# Changing a nanobody against a PIN-family toxin

The target is a putative toxin-antitoxin system toxin component of the PIN family, from Pseudomonadota.

Target sequence: MRWVLDTNVIVAAFRSRDGASNQILRHAIDQRFDLLLSTALFLEYEAVLKRDEIRAVPRHSLSDVDRIMASIAALATPVDILFRTRPRLRDAGDEMILEVALNGMASAIVTHNLRDFETHPPPECEVLVPRVALEKLIK

Starting nanobody, numbered sequentially along the chain: EVQLVESGGGLVQPGGSLRLSCAASGGTLSSYGMGWFRQAPGKEREFVAAIGWSRGFTAYADSVKGRFTISADNSKNTAYLQMNSLKPEDTAVYYCAKLSGLFDFDWGQGTLVTVSS

Backbone model:
Amino acid sequence: MRWVLDTNVIVAAFRSRDGASNQILRHAIDQRFDLLLSTALFLEYEAVLKRDEIRAVPRHSLSDVDRIMASIAALATPVDILFRTRPRLRDAGDEMILEVALNGMASAIVTHNLRDFETHPPPECEVLVPRVALEKLIK
Amino acid sequence: EVQLVESGGGLVQPGGSLRLSCAASGGTLSSYGMGWFRQAPGKEREFVAAIGWSRGFTAYADSVKGRFTISADNSKNTAYLQMNSLKPEDTAVYYCAKLSGLFDFDWGQGTLVTVSS
């Protein structure tokens, strides 16, 4: 399984140790799926995780975020962006997700916000909320 | 248990180069993402570079981008950090790390790099 995780899933993973998003990342460590990532999406994750309001709940130092980013880099499968989408979605963060999914031939996009991707999903690619994605890993 | 041993540290003048090595024993590196971190006296350990287990994905701290290169040779069970254009600010103990769990790393003992005139 080849999955791309929306930034809101990464944020939720570090907000709650018991949530579906955290458990999904634990399964990535166990290689139950390939976590697809581009350089641009990696930088988006880092920028969002370093925002003061994100680091306040739960409390993370900048060095905690650096450790988080090192872990993500260590487990990610790289995707080169050879084909770029033109504005099809409401914001640039969602376009980065779509670009990784298209260029990486993702089987799923995992997101808390299904509406962001329902208009033009990649071919043969599901759009899943974290709870449903986790059920596919643990069945 | 995989053990990591760093080598290649030393004293070098500003503008110089060093290559650090991280040899693994008790397991293979080909199954792990790897990283380098560093710690200067009185400071927290900071991220330097990471390489994915597939070896196609690399990431660097802004302070070293363009000067440092991480690599791995699975056949030699060794990871490397090539450090060029060294500055006094790069003086630190450098630690090799492998990913061992969600946000957990196994660390080597460290190798000292001193950049001074």
């Amino acid at each position: 399984m080849r999955w791309v995780l929306d930034t809101n899933v990464i944020v939720a993973a570090f907000r709650s140790r018991d949530g579906a998003s955290n458990q999904i990342l634990r399964h990535a460590i166990d290689q139950r799926f390939d976590l697809l990532l581009s350089t641009a999406l990696f930088l988006e994750y880092e920028a969002v995780l370093k925002r003061d309001e994100i680091r306040a709940v739960p409390r993370h130092s900048l060095s905690d975020v650096d450790r988080i980013m090192a872990s993500i880099a260590a487990l990610a499968t790289p995707v080169d962006i050879l084909f770029r989408t033109r504005p099809r979605l409401r914001d640039a963060g969602d376009e980065m997700i779509l670009e990784v999914a298209l260029n990486g031939m993702a089987s799923a996009i995992v997101t808390h916000n299904l509406r962001d991707f329902e208009t033009h999903p990649p071919p043969e690619c599901e759009v899943l909320v974290p709870r449903v994605a986790l059920e596919k890993l643990i069945k | 248990e995989v053990q990591l041993v760093e080598s290649g540290g030393g004293l070098v003048q500003p503008g110089g180069s060093l290559r650090l090595s991280c040899a693994a024993s008790g397991g293979t590196l080909s199954s792990y993402g790897m990283g380098w971190f560093r710690q200067a006296p009185g400071k927290e350990r900071e991220f330097v570079a990471a390489i994915g287990w597939s070896r196609g994905f690399t990431a660097y701290a802004d302070s070293v981008k363009g000067r440092f290169t991480i690599s791995a040779d699975n056949s030699k069970n060794t990871a490397y950090l090539q450090m060029n254009s060294l500055k006094p600010e790069d003086t630190a103990v450098y630690y090799c790390a492998k990913l061992s769990g969600l946000f957990d790393f196994d660390w080597g003992q460290g190798t000292l790099v001193t950049v001074s005139s």

All structures and binding outcomes here are computed predictions, not measurements.

## Gly52Phe

Gly52Phe, in the binder's CDR2, scores far below the starting design, which stays the baseline. The glycine only grazes the target's Ala73 and Ala74, and with phenylalanine the model finds no reliable binding pose. A rigid ring probably cannot fit so close to this helix.

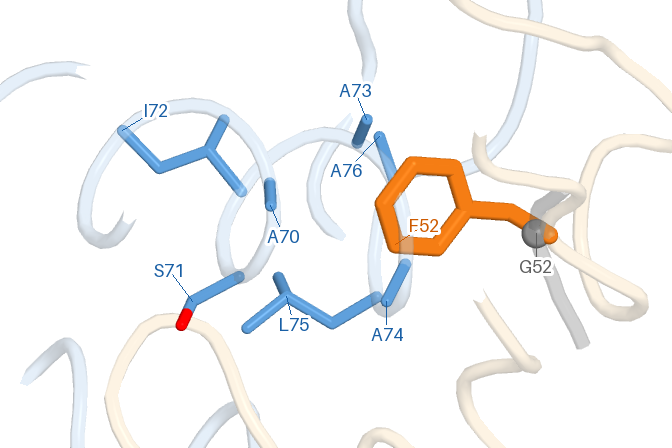
Gly52Phe laid onto the earlier pose near target Ala73 and Ala74, with the old side chain gray, the new one orange and target residues blue. Dashes in these pictures mark polar contacts in a single prediction; the text counts only contacts that most of the models share.

## Arg55Lys

Arg55Lys, also in CDR2, is a predicted gain and becomes the baseline. Arginine has no stable contact, whereas lysine hydrogen-bonds to the backbone of target Leu75 and rests against Ala76 and Thr77. The charge is unchanged, so lysine's slimmer tip may simply fit better. The binder rearranges elsewhere too: Trp53 loses its contacts with target Ala74 and Leu75, while Tyr32 reaches target Ile29.

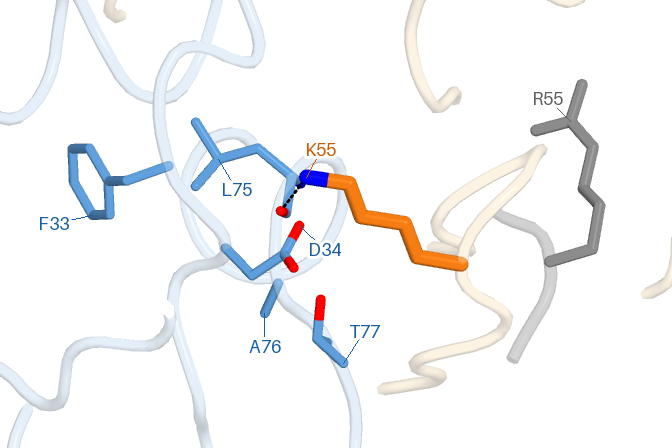
Arg55Lys near target Leu75, Ala76 and Thr77, with the old binder laid onto the new pose.

## Gly33Val

With Gly33Val in CDR1, the binder is far less likely to bind, by the model, and the change is dropped. Glycine brushes target Ala74, while valine leaves no convincing pose. Its branched side chain may crowd the helix or strain the binder's own backbone.

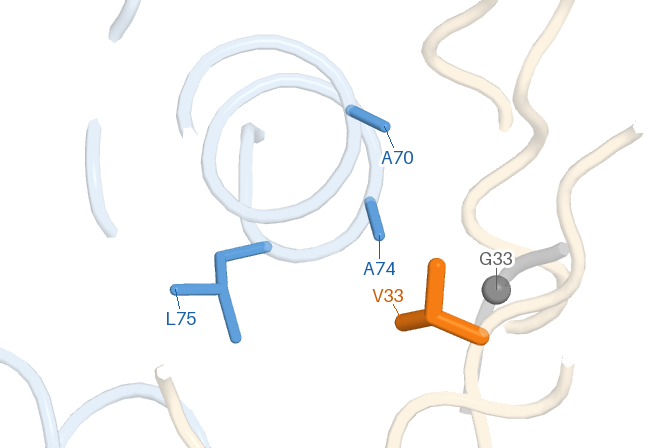
Gly33Val beside target Ala70, Ala74 and Leu75.

## Phe57Ile

Phe57Ile, in CDR2, ranks far worse, so phenylalanine stays. The ring lies against target Leu37, Ser38, Phe42, Ala73, Ala76 and Pro78, but isoleucine keeps only Phe42, Ala73 and Pro78. Being hydrophobic is apparently not enough: this patch seems to need the ring's breadth.

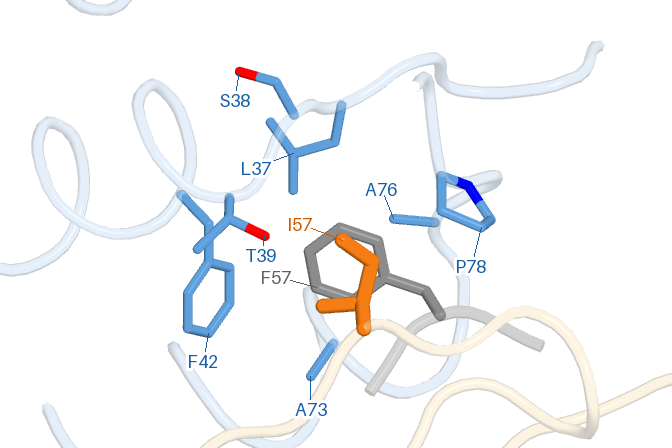
Phe57Ile among target Leu37, Phe42, Ala73, Ala76 and Pro78.

## Phe103Tyr

Phe103Tyr, in CDR3, is predicted to be helpful and is carried forward. Both rings touch target Ile68, and tyrosine also reaches Arg17, a polar neighbor that may suit its hydroxyl. The backbone hydrogen bond from position 103 to target Ser71 disappears, but the binder's Gly101 and Leu102 now bond to that serine.

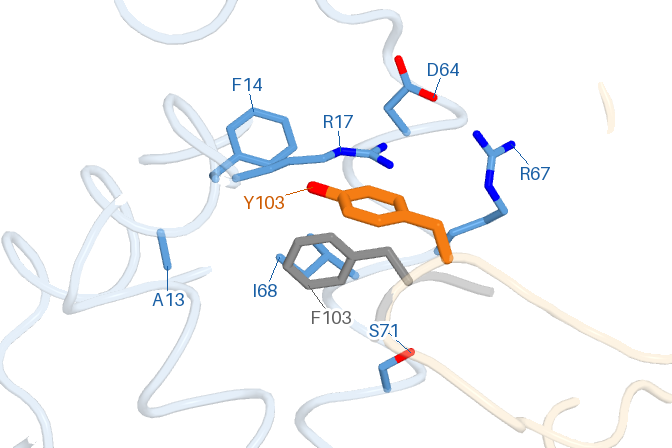
Phe103Tyr near target Arg17, Ile68 and Ser71.

## Phe57Ala

Phe57Ala brings a large predicted loss and is discarded. Of the whole target patch under the ring, alanine touches only Pro78. As with isoleucine, the likely cost is hydrophobic surface left uncovered.

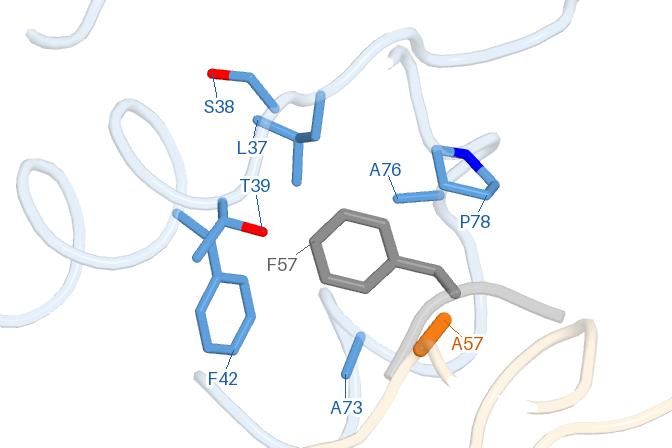
Phe57Ala with target Leu37, Phe42, Ala73 and Pro78.

## Leu99Tyr

Leu99Tyr, in CDR3, scores far below the baseline and is not kept. Leucine sits against target Ala70, and tyrosine adds Ala74. However, the binder's framework gives up contacts: Phe37 leaves target Ala70, and Phe47 loses a backbone hydrogen bond to target Asp66. The larger ring may push the binder off its seat, so a new local contact need not mean a better fit.

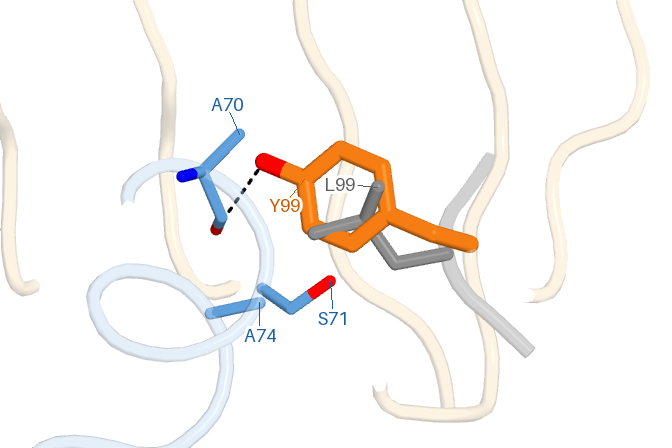
Leu99Tyr against target Ala70, Ser71 and Ala74.

## Ser31Thr

Ser31Thr, in CDR1, is predicted to be harmless but no help, leaving the baseline unchanged. Serine just skims target Gln31, and threonine has no lasting contact. At this edge of the interface, an extra methyl group seems to matter little.

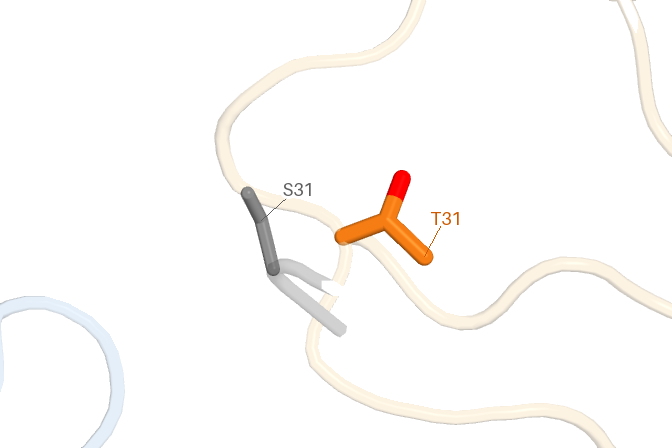
Ser31Thr, with the old binder laid onto the new pose and no target residue close enough to draw.

## Gly52Ser and Ser100Lys

The variant combining Gly52Ser in CDR2 with Ser100Lys in CDR3 ranks better, and both changes enter the baseline. Where glycine made only glancing contact, Ser52 nestles against target Ala74 and Leu75 and hydrogen-bonds to the backbone of Ala76. Serine is plausibly small enough to fit where phenylalanine was not. Position 100 goes from no stable contact to a light touch on target Ile29.

Meanwhile, the binder's Lys55 trades a salt bridge with target Asp34 for a hydrogen bond to the Leu75 backbone. Ser52 has the more visible role, but neither change is tested alone, so the credit belongs to the pair.

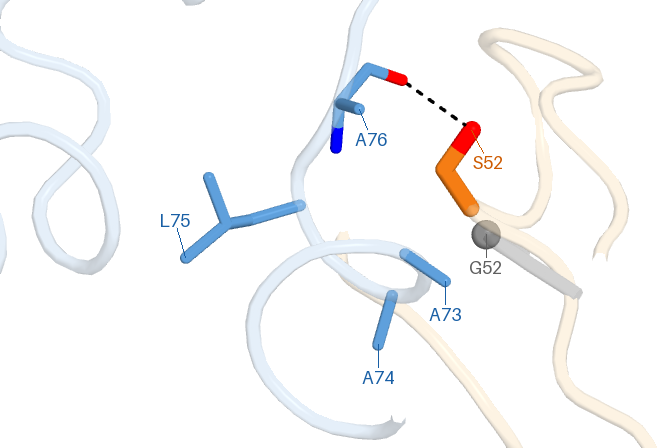
Gly52Ser beside target Ala73, Ala74, Leu75 and Ala76.

## Ser31Thr with Ser52 and Lys100 in place

On this baseline, Ser31Thr scores about level and is not adopted. Serine's faint contact with target Gln31 becomes a backbone hydrogen bond with threonine. Such a peripheral bond may offer little over bonding to water.

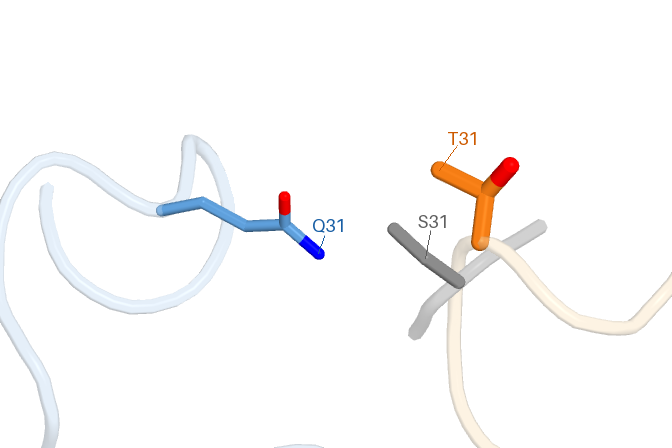
Ser31Thr next to target Gln31.

## Gly56Trp and Ala59Phe

Together, the CDR2 changes Gly56Trp and Ala59Phe are predicted to be very harmful, and neither is kept. Trp56 lies against target Pro78, which glycine only grazed. Phe59 keeps alanine's contact with target Phe42 and adds Glu46, Met69 and Ala70. Yet the binder's Ser52 loses its contact with target Leu75 and its bond to Ala76, and binder Phe37 leaves target Ala70. The added bulk may wedge the surfaces apart, though either change could be responsible.

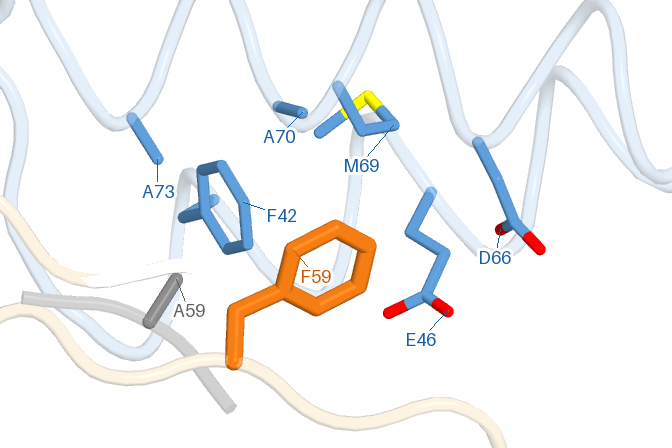
Ala59Phe among target Phe42, Glu46, Met69 and Ala70.

## Gly33Ile and Phe57Tyr

Pairing Gly33Ile with Phe57Tyr ranks far worse, and the baseline stands. With no reliable pose, neither glycine's light touch on target Ala74 nor the ring's broad contact can be followed into the variant. The earlier loss with valine makes Ile33 a reasonable suspect, but the effect of Tyr57 alone is unknown.

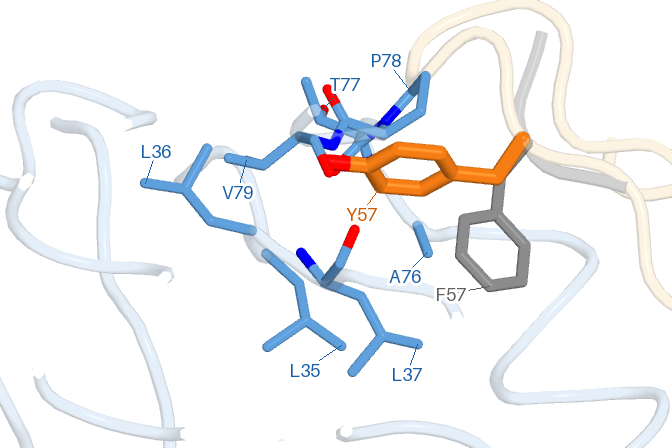
Phe57Tyr laid onto the earlier pose near target Leu37, Ala76 and Pro78.

## Thr28Ser

Thr28Ser, in CDR1, gives neither a predicted gain nor a loss, so threonine remains. Neither residue holds a contact with the target, which probably explains why removing a methyl group goes unnoticed.

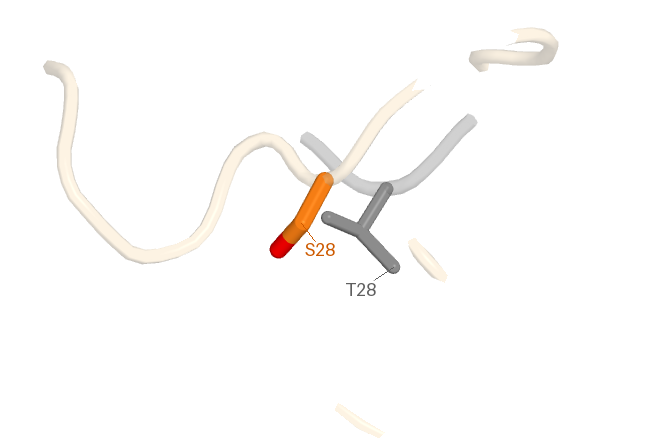
Thr28Ser, with no target residue close enough to draw.

## Ala50Tyr and Phe105Asp

Ala50Tyr in CDR2 and Phe105Asp in CDR3 make the binder much less likely to bind, by the model, and both are dropped. In the baseline, Ala50 skims target Ala70 and Ala73, and Phe105 covers Ala70 and Ser71. The variant has no dependable pose. Tyrosine may overfill a narrow gap, and aspartate puts a charge where a nonpolar ring sat, but these effects cannot be separated.

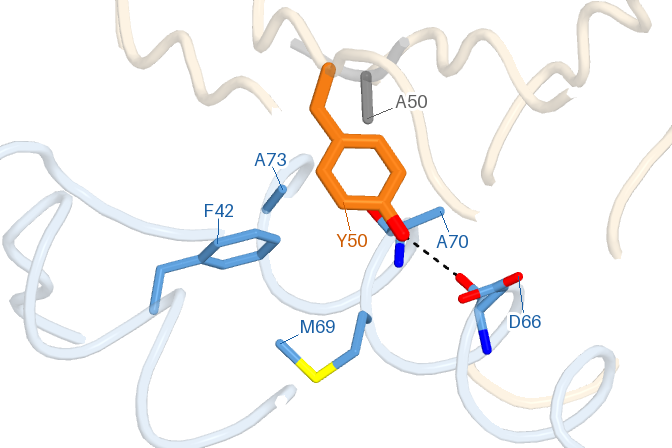
Ala50Tyr near target Met69, Ala70 and Ala73.

## Leu102Lys

Leu102Lys, in CDR3, scores below the baseline, so leucine is retained. Leucine presses against target Leu25 and Ile29, while lysine only brushes Ile29. These aliphatic side chains offer nothing to offset a charge, which probably favors a hydrophobic partner.

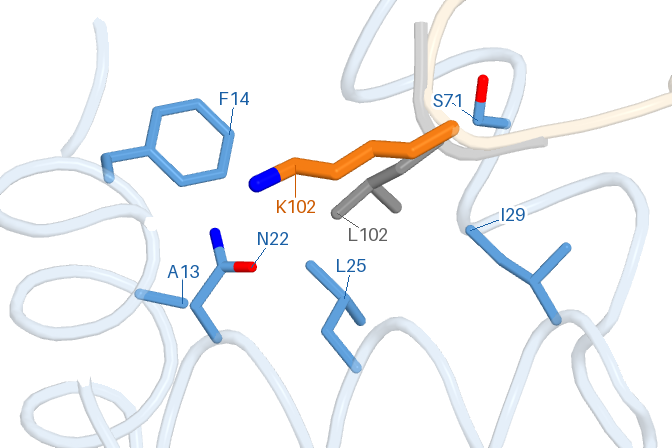
Leu102Lys beside target Leu25 and Ile29.

## Ser52Ile

Ser52Ile is a large predicted loss, and serine stays. Serine touches target Ala74 and Leu75 and bonds to the Ala76 backbone, whereas isoleucine yields no credible pose. Lacking a hydroxyl may contribute, but glycine also lacks one and is tolerated. Size better explains the results with both isoleucine and phenylalanine.

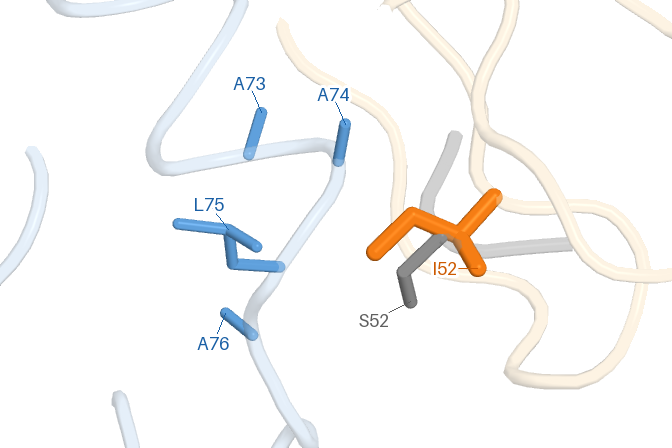
Ser52Ile against target Ala74, Leu75 and Ala76.

## The final design

The best design carries Gly52Ser, Arg55Lys, Ser100Lys and Phe103Tyr. It ranks far better than the start, and its interface is predicted with confidence.

Final sequence: EVQLVESGGGLVQPGGSLRLSCAASGGTLSSYGMGWFRQAPGKEREFVAAISWSKGFTAYADSVKGRFTISADNSKNTAYLQMNSLKPEDTAVYYCAKLKGLYDFDWGQGTLVTVSS

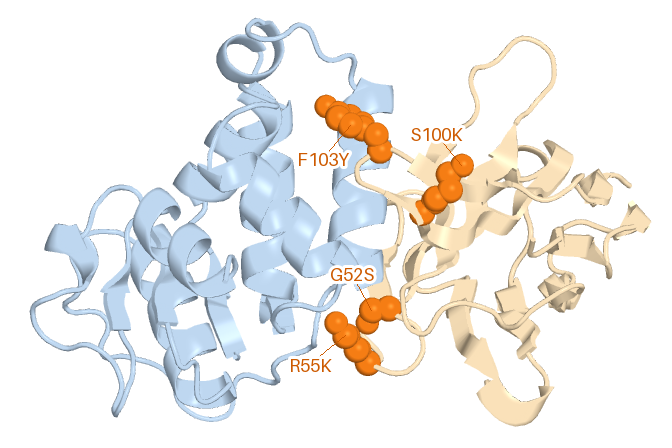
The final complex, with the target pale blue, the binder pale orange and side chains that differ from the start as orange spheres.

## What this target wants

The predictions favor a close, largely hydrophobic fit around the target helix bearing Ala70, Ser71, Ala74 and Leu75. The binder's Phe37, Phe47, Leu99 and Phe105 cover it, although among these only Leu99 is changed alone. On one flank, the model prefers phenylalanine at binder position 57 to isoleucine or alanine, spanning target Leu37, Phe42 and Pro78. On the other, it favors hydrophobic Leu102 against target Leu25 and Ile29, and Tyr103 against target Phe14 and Ile68.

Polar groups appear useful where they reach the target's backbone, as the binder's Ser52 does at Ala76 and its Lys55 at Leu75. Conservative changes at binder positions 28 and 31 make little predicted difference.

Above all, the predictions argue against extra bulk facing the helix. They favor glycine at binder position 33, a very small residue at 52 and leucine over tyrosine at 99. Positions 50, 56 and 59 are probably best left small too, though that evidence comes only from paired changes.